# Designing a minibinder for SsrA-binding protein

How does a small protein grip a surface where greasy side chains lie among charged ones and exposed strand backbone? Any polar group it covers gives up water and may need a new partner. That is the problem at this site on bacterial SsrA-binding protein.

Target sequence: MKSISENREARHLYEILETYECGIELKGTEVKSVRAGKVNLRDGFARFKNGELYLLNVHISPHETASTYFNHDPRRSRRLLMHRAELRKLVGKVNQKGLSLVPLKMYFKGDWVKVLIGLGQGKKLHDKRQTLKERQEKREMERAVKHQD

Starting 64-residue binder: PPLRAEDYTPEILAKWSPARISALLKRLVREKKKRYRKIAINLIFALIEKGVDDIPSFTANENQ

Structure prediction before any mutation:
Amino acid sequence: MKSISENREARHLYEILETYECGIELKGTEVKSVRAGKVNLRDGFARFKNGELYLLNVHISPHETASTYFNHDPRRSRRLLMHRAELRKLVGKVNQKGLSLVPLKMYFKGDWVKVLIGLGQGKKLHDKRQTLKERQEKREMERAVKHQD
Amino acid sequence: PPLRAEDYTPEILAKWSPARISALLKRLVREKKKRYRKIAINLIFALIEKGVDDIPSFTANENQ
Repeated sequence: MKSISENREARHLYEILETYECGIELKGTEVKSVRAGKVNLRDGFARFKNGELYLLNVHISPHETASTYFNHDPRRSRRLLMHRAELRKLVGKVNQKGLSLVPLKMYFKGDWVKVLIGLGQGKKLHDKRQTLKERQEKREMERAVKHQD
Repeated sequence: PPLRAEDYTPEILAKWSPARISALLKRLVREKKKRYRKIAINLIFALIEKGVDDIPSFTANENQ
């Protein structure tokens, strides 16, 4: 199976609590761009709309040979597909204050395109900066210990 | 004995094979224990970093 796109920054912006594998409804013009990995998840998020889950603000490049009339809007909302039982559980969890749904990875699973969605709590900017600094300091300390004989 | 989060940091997991990470993740996905949430998420991100495409979802039961 082949990775299409990854959102590696998500773990720095959110404390991810759970993940959900979803299908995604794509237009025909999007399929070639998705196979080519011309997908940007970085600013994406998911929201419920009329009882369905949608992936918003994800960029899929236009089809190179399709006319503007038949092409897709690169950042259109796209329906996410999941089992109804999981969808109901997710609705209850997302209604909790401070929780967000963010795409972590888009990939092929057989003939299907899947999106791994993370349920997470946003990190405060101060806490993110401190956490990154602490990780850097720990790596530097571990590197120094490793070079000791 | 219960698993400890400090034993499954991103730095430690970078040294693990994808197969080893996947096996442990599949166990935690079946158990759905809230206390293993941080470990399961670290395993998922380690698989993402290694380019693995078939990553199980993780959820936890509220009472565990």

Every structure and binding effect here is a computed estimate, presumably reasonable but not measured. Each variant is built from the reference, the best design so far, and its swaps carry forward only if it does better. All swaps are in the binder.

## 1. F45→Y + E49→P

Should I expect F45→Y + E49→P to leave predicted binding intact, or change it?

Prediction: Leave it about intact. In the binder's third helix, Y45 keeps the packing against target R11 and I16 but loses L104. P49 gives up the salt bridge to target R8. New contacts from binder I48 and I55 may compensate.

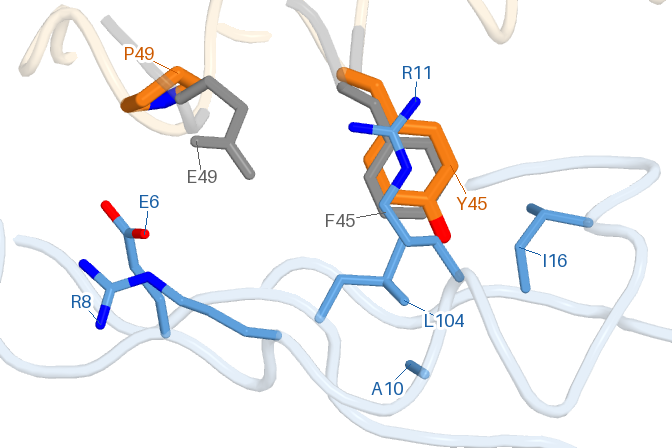
F45→Y + E49→P near target R8, R11, I16 and L104, with old side chains gray, new ones orange and target residues blue. Each close-up shows one of several predicted models, with close polar atoms joined by dashes; the description keeps to bonds found in a majority of the models.

## 2. R37→M

So if I introduce R37→M, does modelled binding go down?

Prediction: Yes, it drops. From the third helix, R37 forms a salt bridge with target E18 and a hydrogen bond to the L17 backbone. Methionine's side chain can replace neither, which may explain why the variant has no reliable placement.

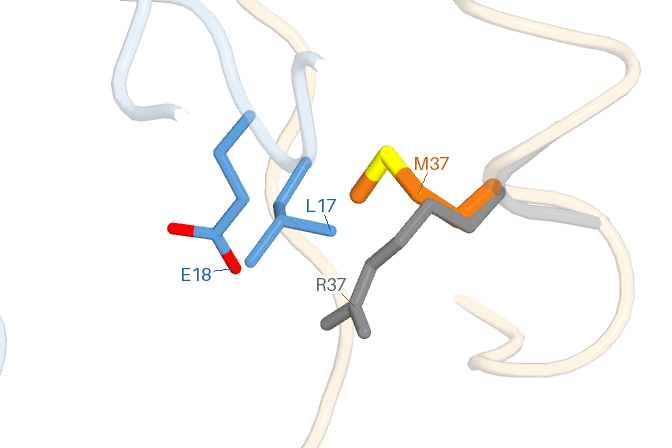
R37→M laid onto the reference's pose, beside target L17 and E18.

## 3. N42→V + D53→Y

Does the N42→V + D53→Y variant lose predicted affinity?

Prediction: Yes, affinity is lost. In the reference, helical N42 hydrogen-bonds to target R11, while loop residue D53 holds the target's N-terminus and pairs with its K105. The variant's docking is uncertain, and either swap could be responsible.

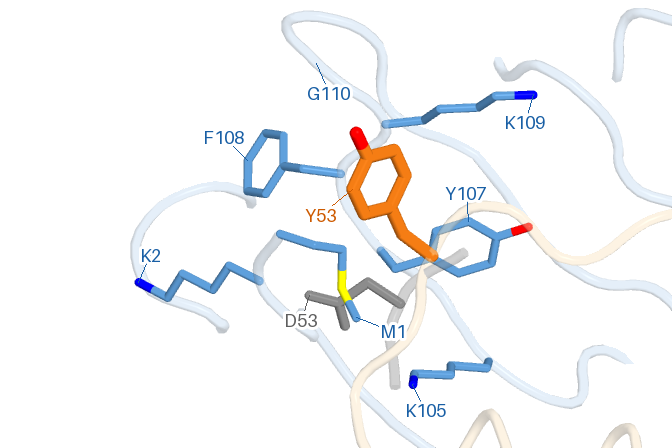
D53→Y near target M1, K2 and K105.

## 4. R37→Y + T59→Y

Is computed binding impaired by R37→Y + T59→Y?

Prediction: Yes, severely. No convincing complex emerges. The charge facing target E18 disappears again, and a bulky ring may not fit where T59, in the binder's tail loop, rests on target E18 and Y20.

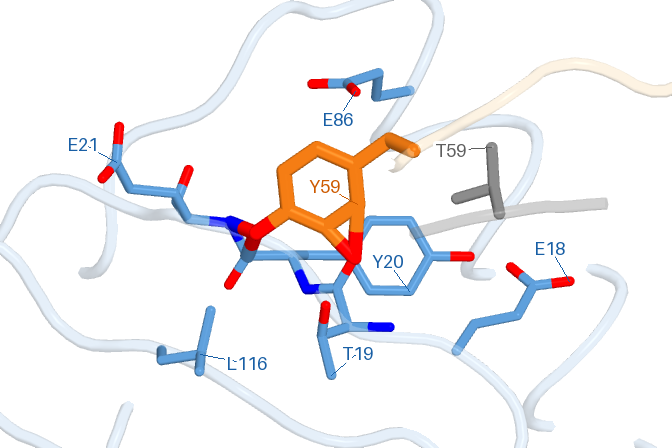
T59→Y near target E18, T19 and Y20.

## 5. I41→L + F58→W

Does the I41→L + F58→W variant gain or lose expected affinity?

Prediction: It loses affinity. Helical I41 originally lies against target I16 and L17, while the tail's F58 bonds to target T19 through its backbone. Both replacements are hydrophobic, so shape may be the trouble, but there is no dependable structure to check.

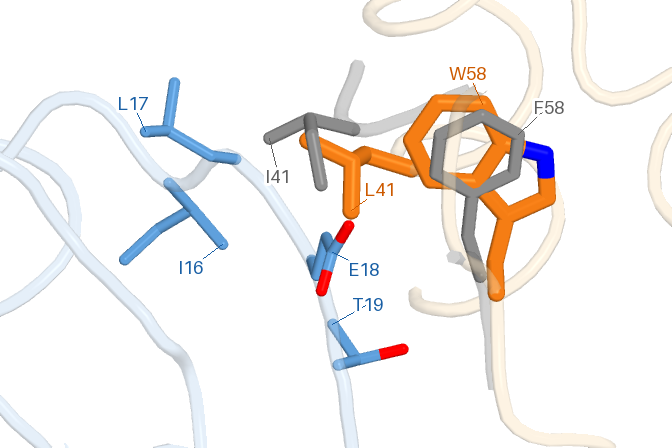
I41→L + F58→W beside target I16, L17 and T19.

## 6. I41→S + F58→Y

If I41→S + F58→Y were made, would you expect a stronger or weaker binder?

Prediction: Stronger. S41 sits against target E15 and I16 and hydrogen-bonds to the I16 backbone, which isoleucine's side chain cannot do. Y58 keeps the bonds to target T19 and adds packing on L17. Either gain could matter, and this variant becomes the reference.

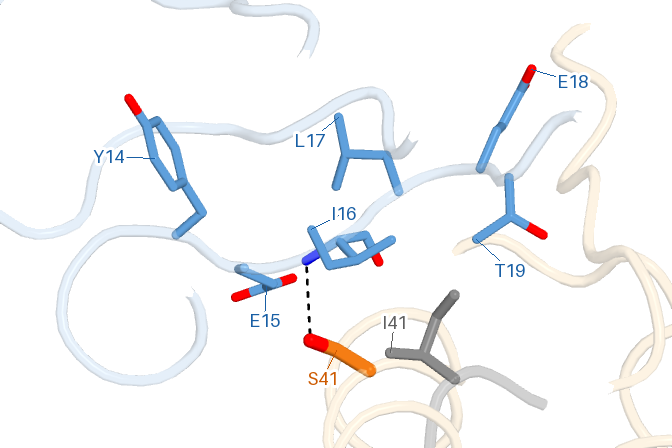
I41→S beside target E15, I16 and L17.

## 7. L28→A + K38→D

Should I expect L28→A + K38→D to leave modelled binding intact, or change it?

Prediction: Leave it essentially intact. Position 28, in the binder's second helix, has no lasting target contact before or after. D38 loses only lysine's light touch on target E15, so both positions appear peripheral.

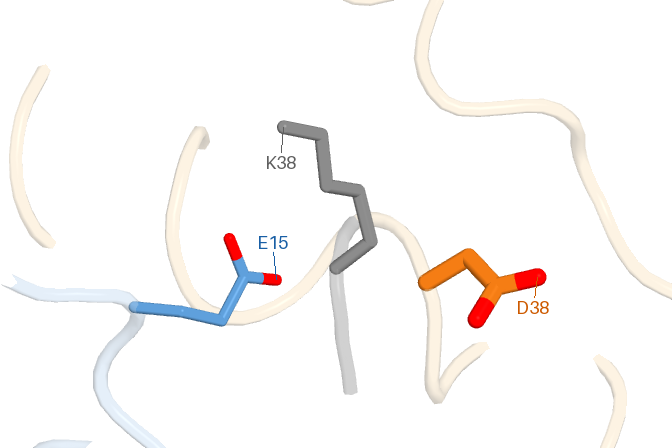
K38→D near target E15.

## 8. S41→I + T59→V

So if I introduce S41→I + T59→V, does predicted binding go down?

Prediction: Yes, it drops sharply. Two hydroxyls vanish, one bonded to the target's I16 backbone and one near its E18 and Y20, and the binder's placement becomes doubtful. The starting design docks with I41, so that reversal may not be the whole explanation.

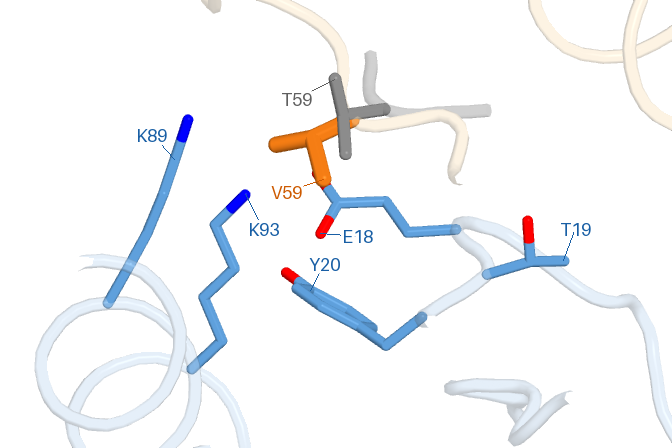
T59→V near target E18, T19 and Y20.

## 9. K38→F + A60→D

Does the K38→F + A60→D variant lose computed affinity?

Prediction: Yes, affinity is lost. F38 rests more fully on target E15. In the tail, D60 gains a salt bridge to target K93 but sits near the negative E18, which alanine only grazes. Repulsion, along with hydrogen bonds lost by binder E49 and D53, may outweigh the gains.

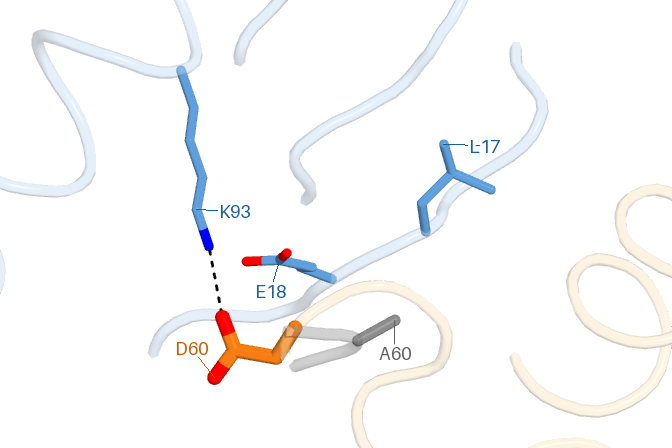
A60→D near target L17, E18 and K93.

## 10. S41→Q + A60→I

Is predicted binding impaired by S41→Q + A60→I?

Prediction: Yes, greatly. Both swaps enlarge small residues lying along the target strand from E15 to E18. Crowding is plausible, though the resulting complex is too uncertain to show it.

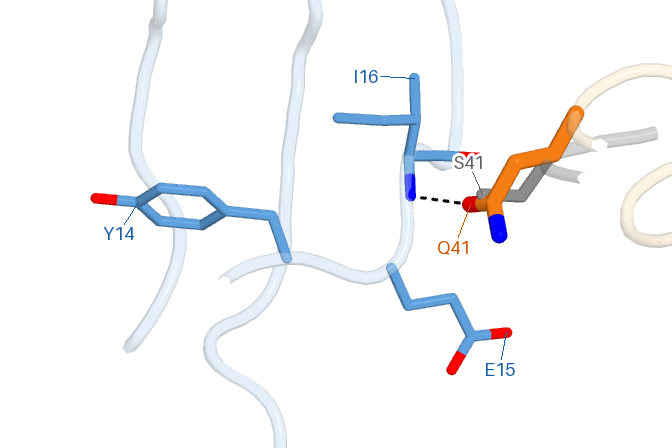
S41→Q near target Y14, E15 and I16.

## 11. S57→L

Does the S57→L variant gain or lose modelled affinity?

Prediction: It gains a great deal. Serine at this tail position only brushes target T19 and E21, whereas leucine packs across T19, Y20 and E21. Even polar residues offer carbon surfaces, and leucine probably covers them well. Binder F45 also regains contact with target L104. This variant is the new reference.

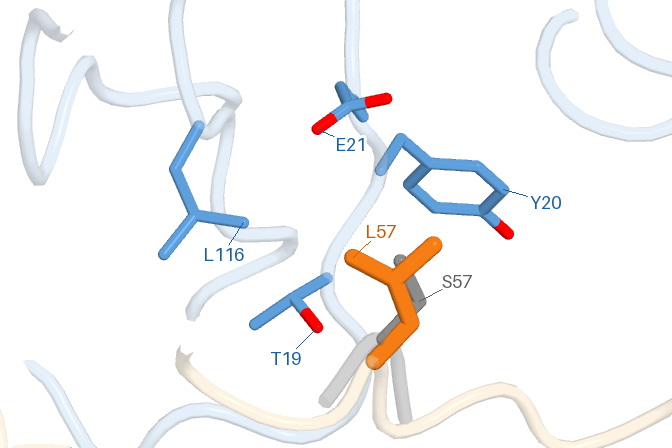
S57→L beside target T19, Y20 and E21.

## 12. P56→A

If P56→A were made, would you expect a stronger or weaker binder?

Prediction: Much weaker. P56 makes only glancing contact with target T19, so contacts do not explain why the variant lacks a credible docking. Proline's ring may hold the tail in a useful shape.

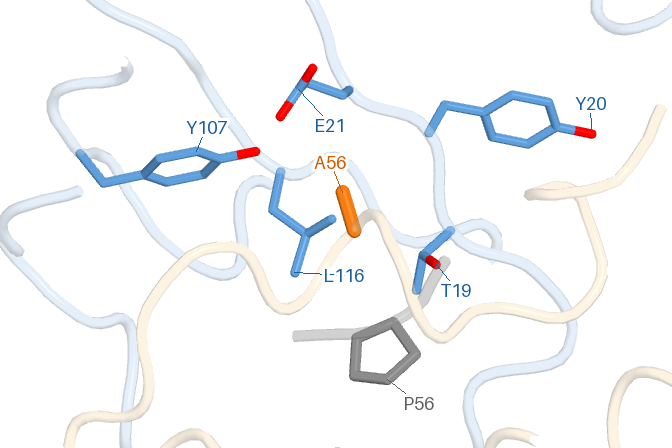
P56→A laid onto the reference's pose, near target T19, Y20 and E21.

## 13. V52→W + A60→P

Should I expect V52→W + A60→P to leave computed binding intact, or change it?

Prediction: Change it, for the better. Loop residue W52 keeps valine's backbone hydrogen bond to target K105, while P60 loses alanine's to target E18. The contacts offer no clear reason for the gain, though proline may stiffen the tail. Both swaps enter the reference.

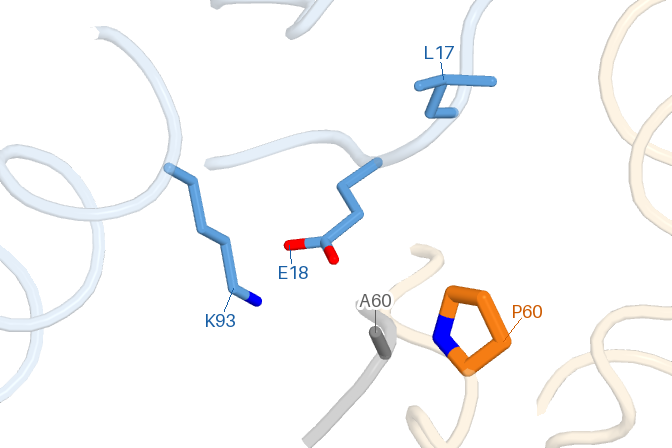
A60→P beside target L17, E18 and K93.

## 14. F45→Y + P56→A

So if I introduce F45→Y + P56→A, does expected binding go down?

Prediction: Yes, steeply. Y45 adds hydrogen bonds to the backbone of target A10 and Y14, and A56 meets target E21. However, the binder shifts and loses bonds to target R8 and K105. P56→A is the likelier cause, since it is damaging alone.

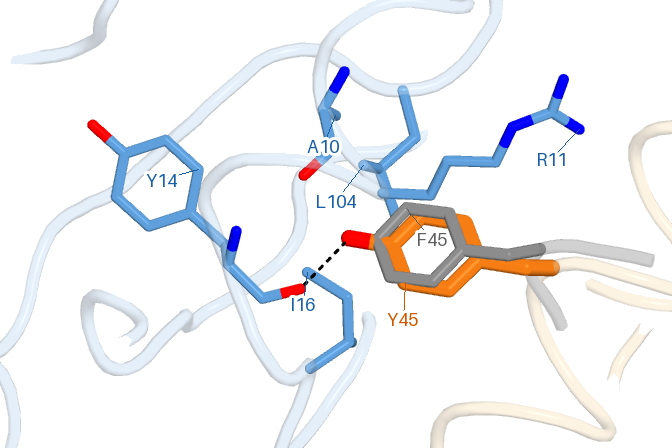
F45→Y among target A10, R11, Y14 and I16.

## 15. G51→A + Y58→F

Does the G51→A + Y58→F variant lose predicted affinity?

Prediction: No, it gains affinity. F58 retains the contacts with target L17 and T19, suggesting that tyrosine's hydroxyl is dispensable. A51 adds a faint touch on target K105 and may restrain its loop, but neither swap can be credited alone. The pair joins the reference.

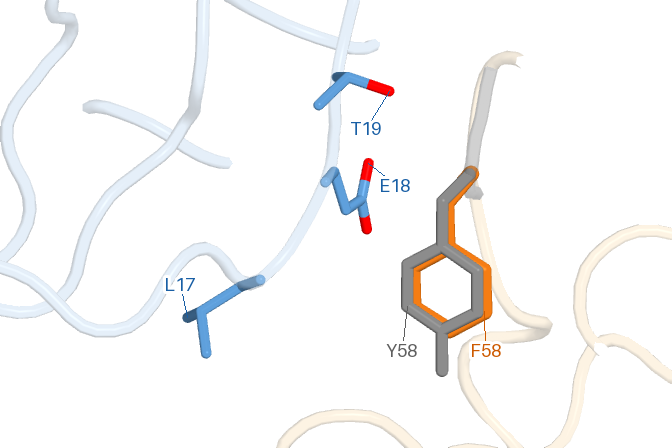
Y58→F beside target L17, E18 and T19.

## 16. R37→V + E62→M

Is modelled binding impaired by R37→V + E62→M?

Prediction: No, it is roughly preserved. V37 still leans on target L17 but loses the E18 salt bridge. In the tail, M62 removes both an attraction to target K93 and a repulsion from E18. These effects may cancel, so arginine is not always required at binder position 37.

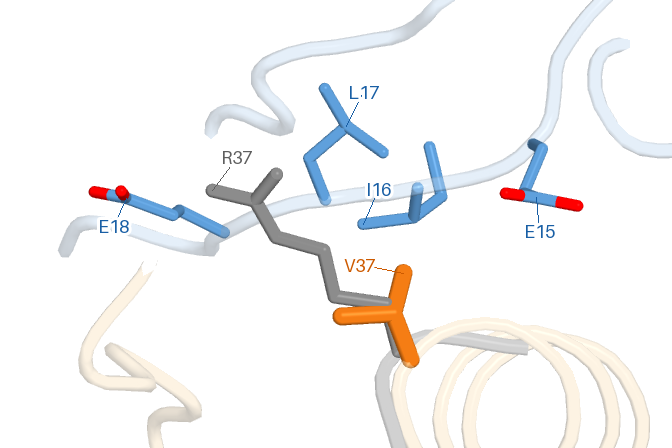
R37→V near target L17 and E18.

## 17. E49→Y + L57→V

Does the E49→Y + L57→V variant gain or lose computed affinity?

Prediction: It loses a great deal. Tyrosine cannot replace E49's salt bridges to target R8 and R11, and valine has less reach across target T19 to E21. No trustworthy placement emerges. Losing E49 is tolerated in the first variant, which casts suspicion on L57→V without isolating it.

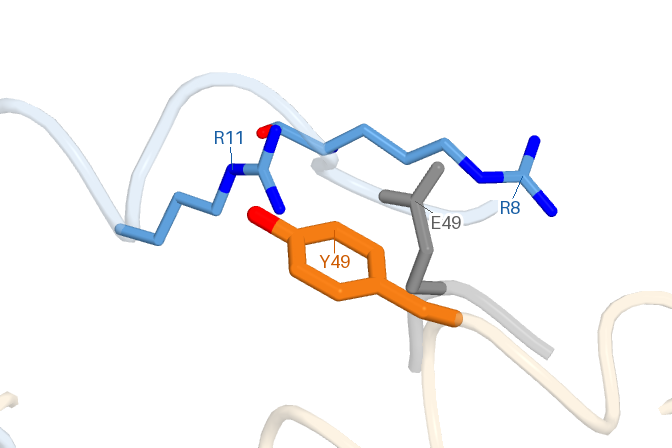
E49→Y laid onto the reference's pose, near target R8 and R11.

## What this target wants

The best design is variant 15, predicted to bind far better than the start. It carries I41→S + G51→A + V52→W + S57→L + A60→P.

Final sequence: PPLRAEDYTPEILAKWSPARISALLKRLVREKKKRYRKIASNLIFALIEKAWDDIPLFTPNENQ

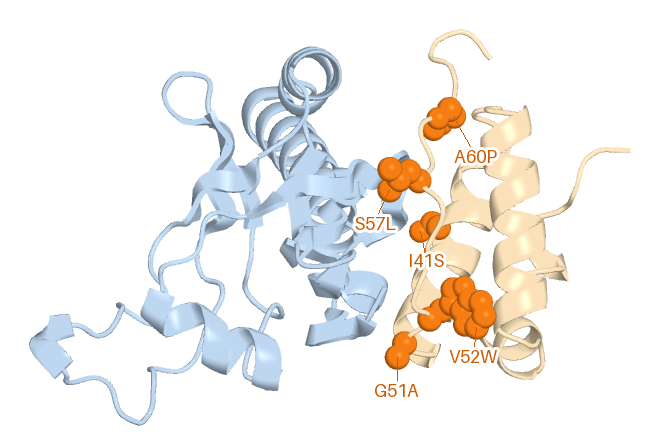
The final complex, with the target pale blue, the binder pale orange and side chains that differ from the start as orange spheres.

The predictions favor an interface shared between the binder's third helix and its tail. On the helix, they favor a small hydrogen-bonding residue at 41 against the target's I16 backbone, and phenylalanine at 45 over target A10, R11 and I16. Binder R37 pairs with target E18, and binder E49 with target R8 and R11, although each charge is expendable in one combination.

In the tail, leucine at 57 and proline at 56 have the clearest support, each from a single swap. Phenylalanine or tyrosine suits 58, with its ring on target L17 and its backbone bonded to T19. Threonine at 59 covers target Y20. Binder A51, W52 and P60 are supported only as members of pairs.

The predictions argue against replacing P56 with alanine. More tentatively, because those swaps come paired, they discourage shortening L57, placing bulk at 41, replacing T59, or bringing an acid at 60 close to target E18.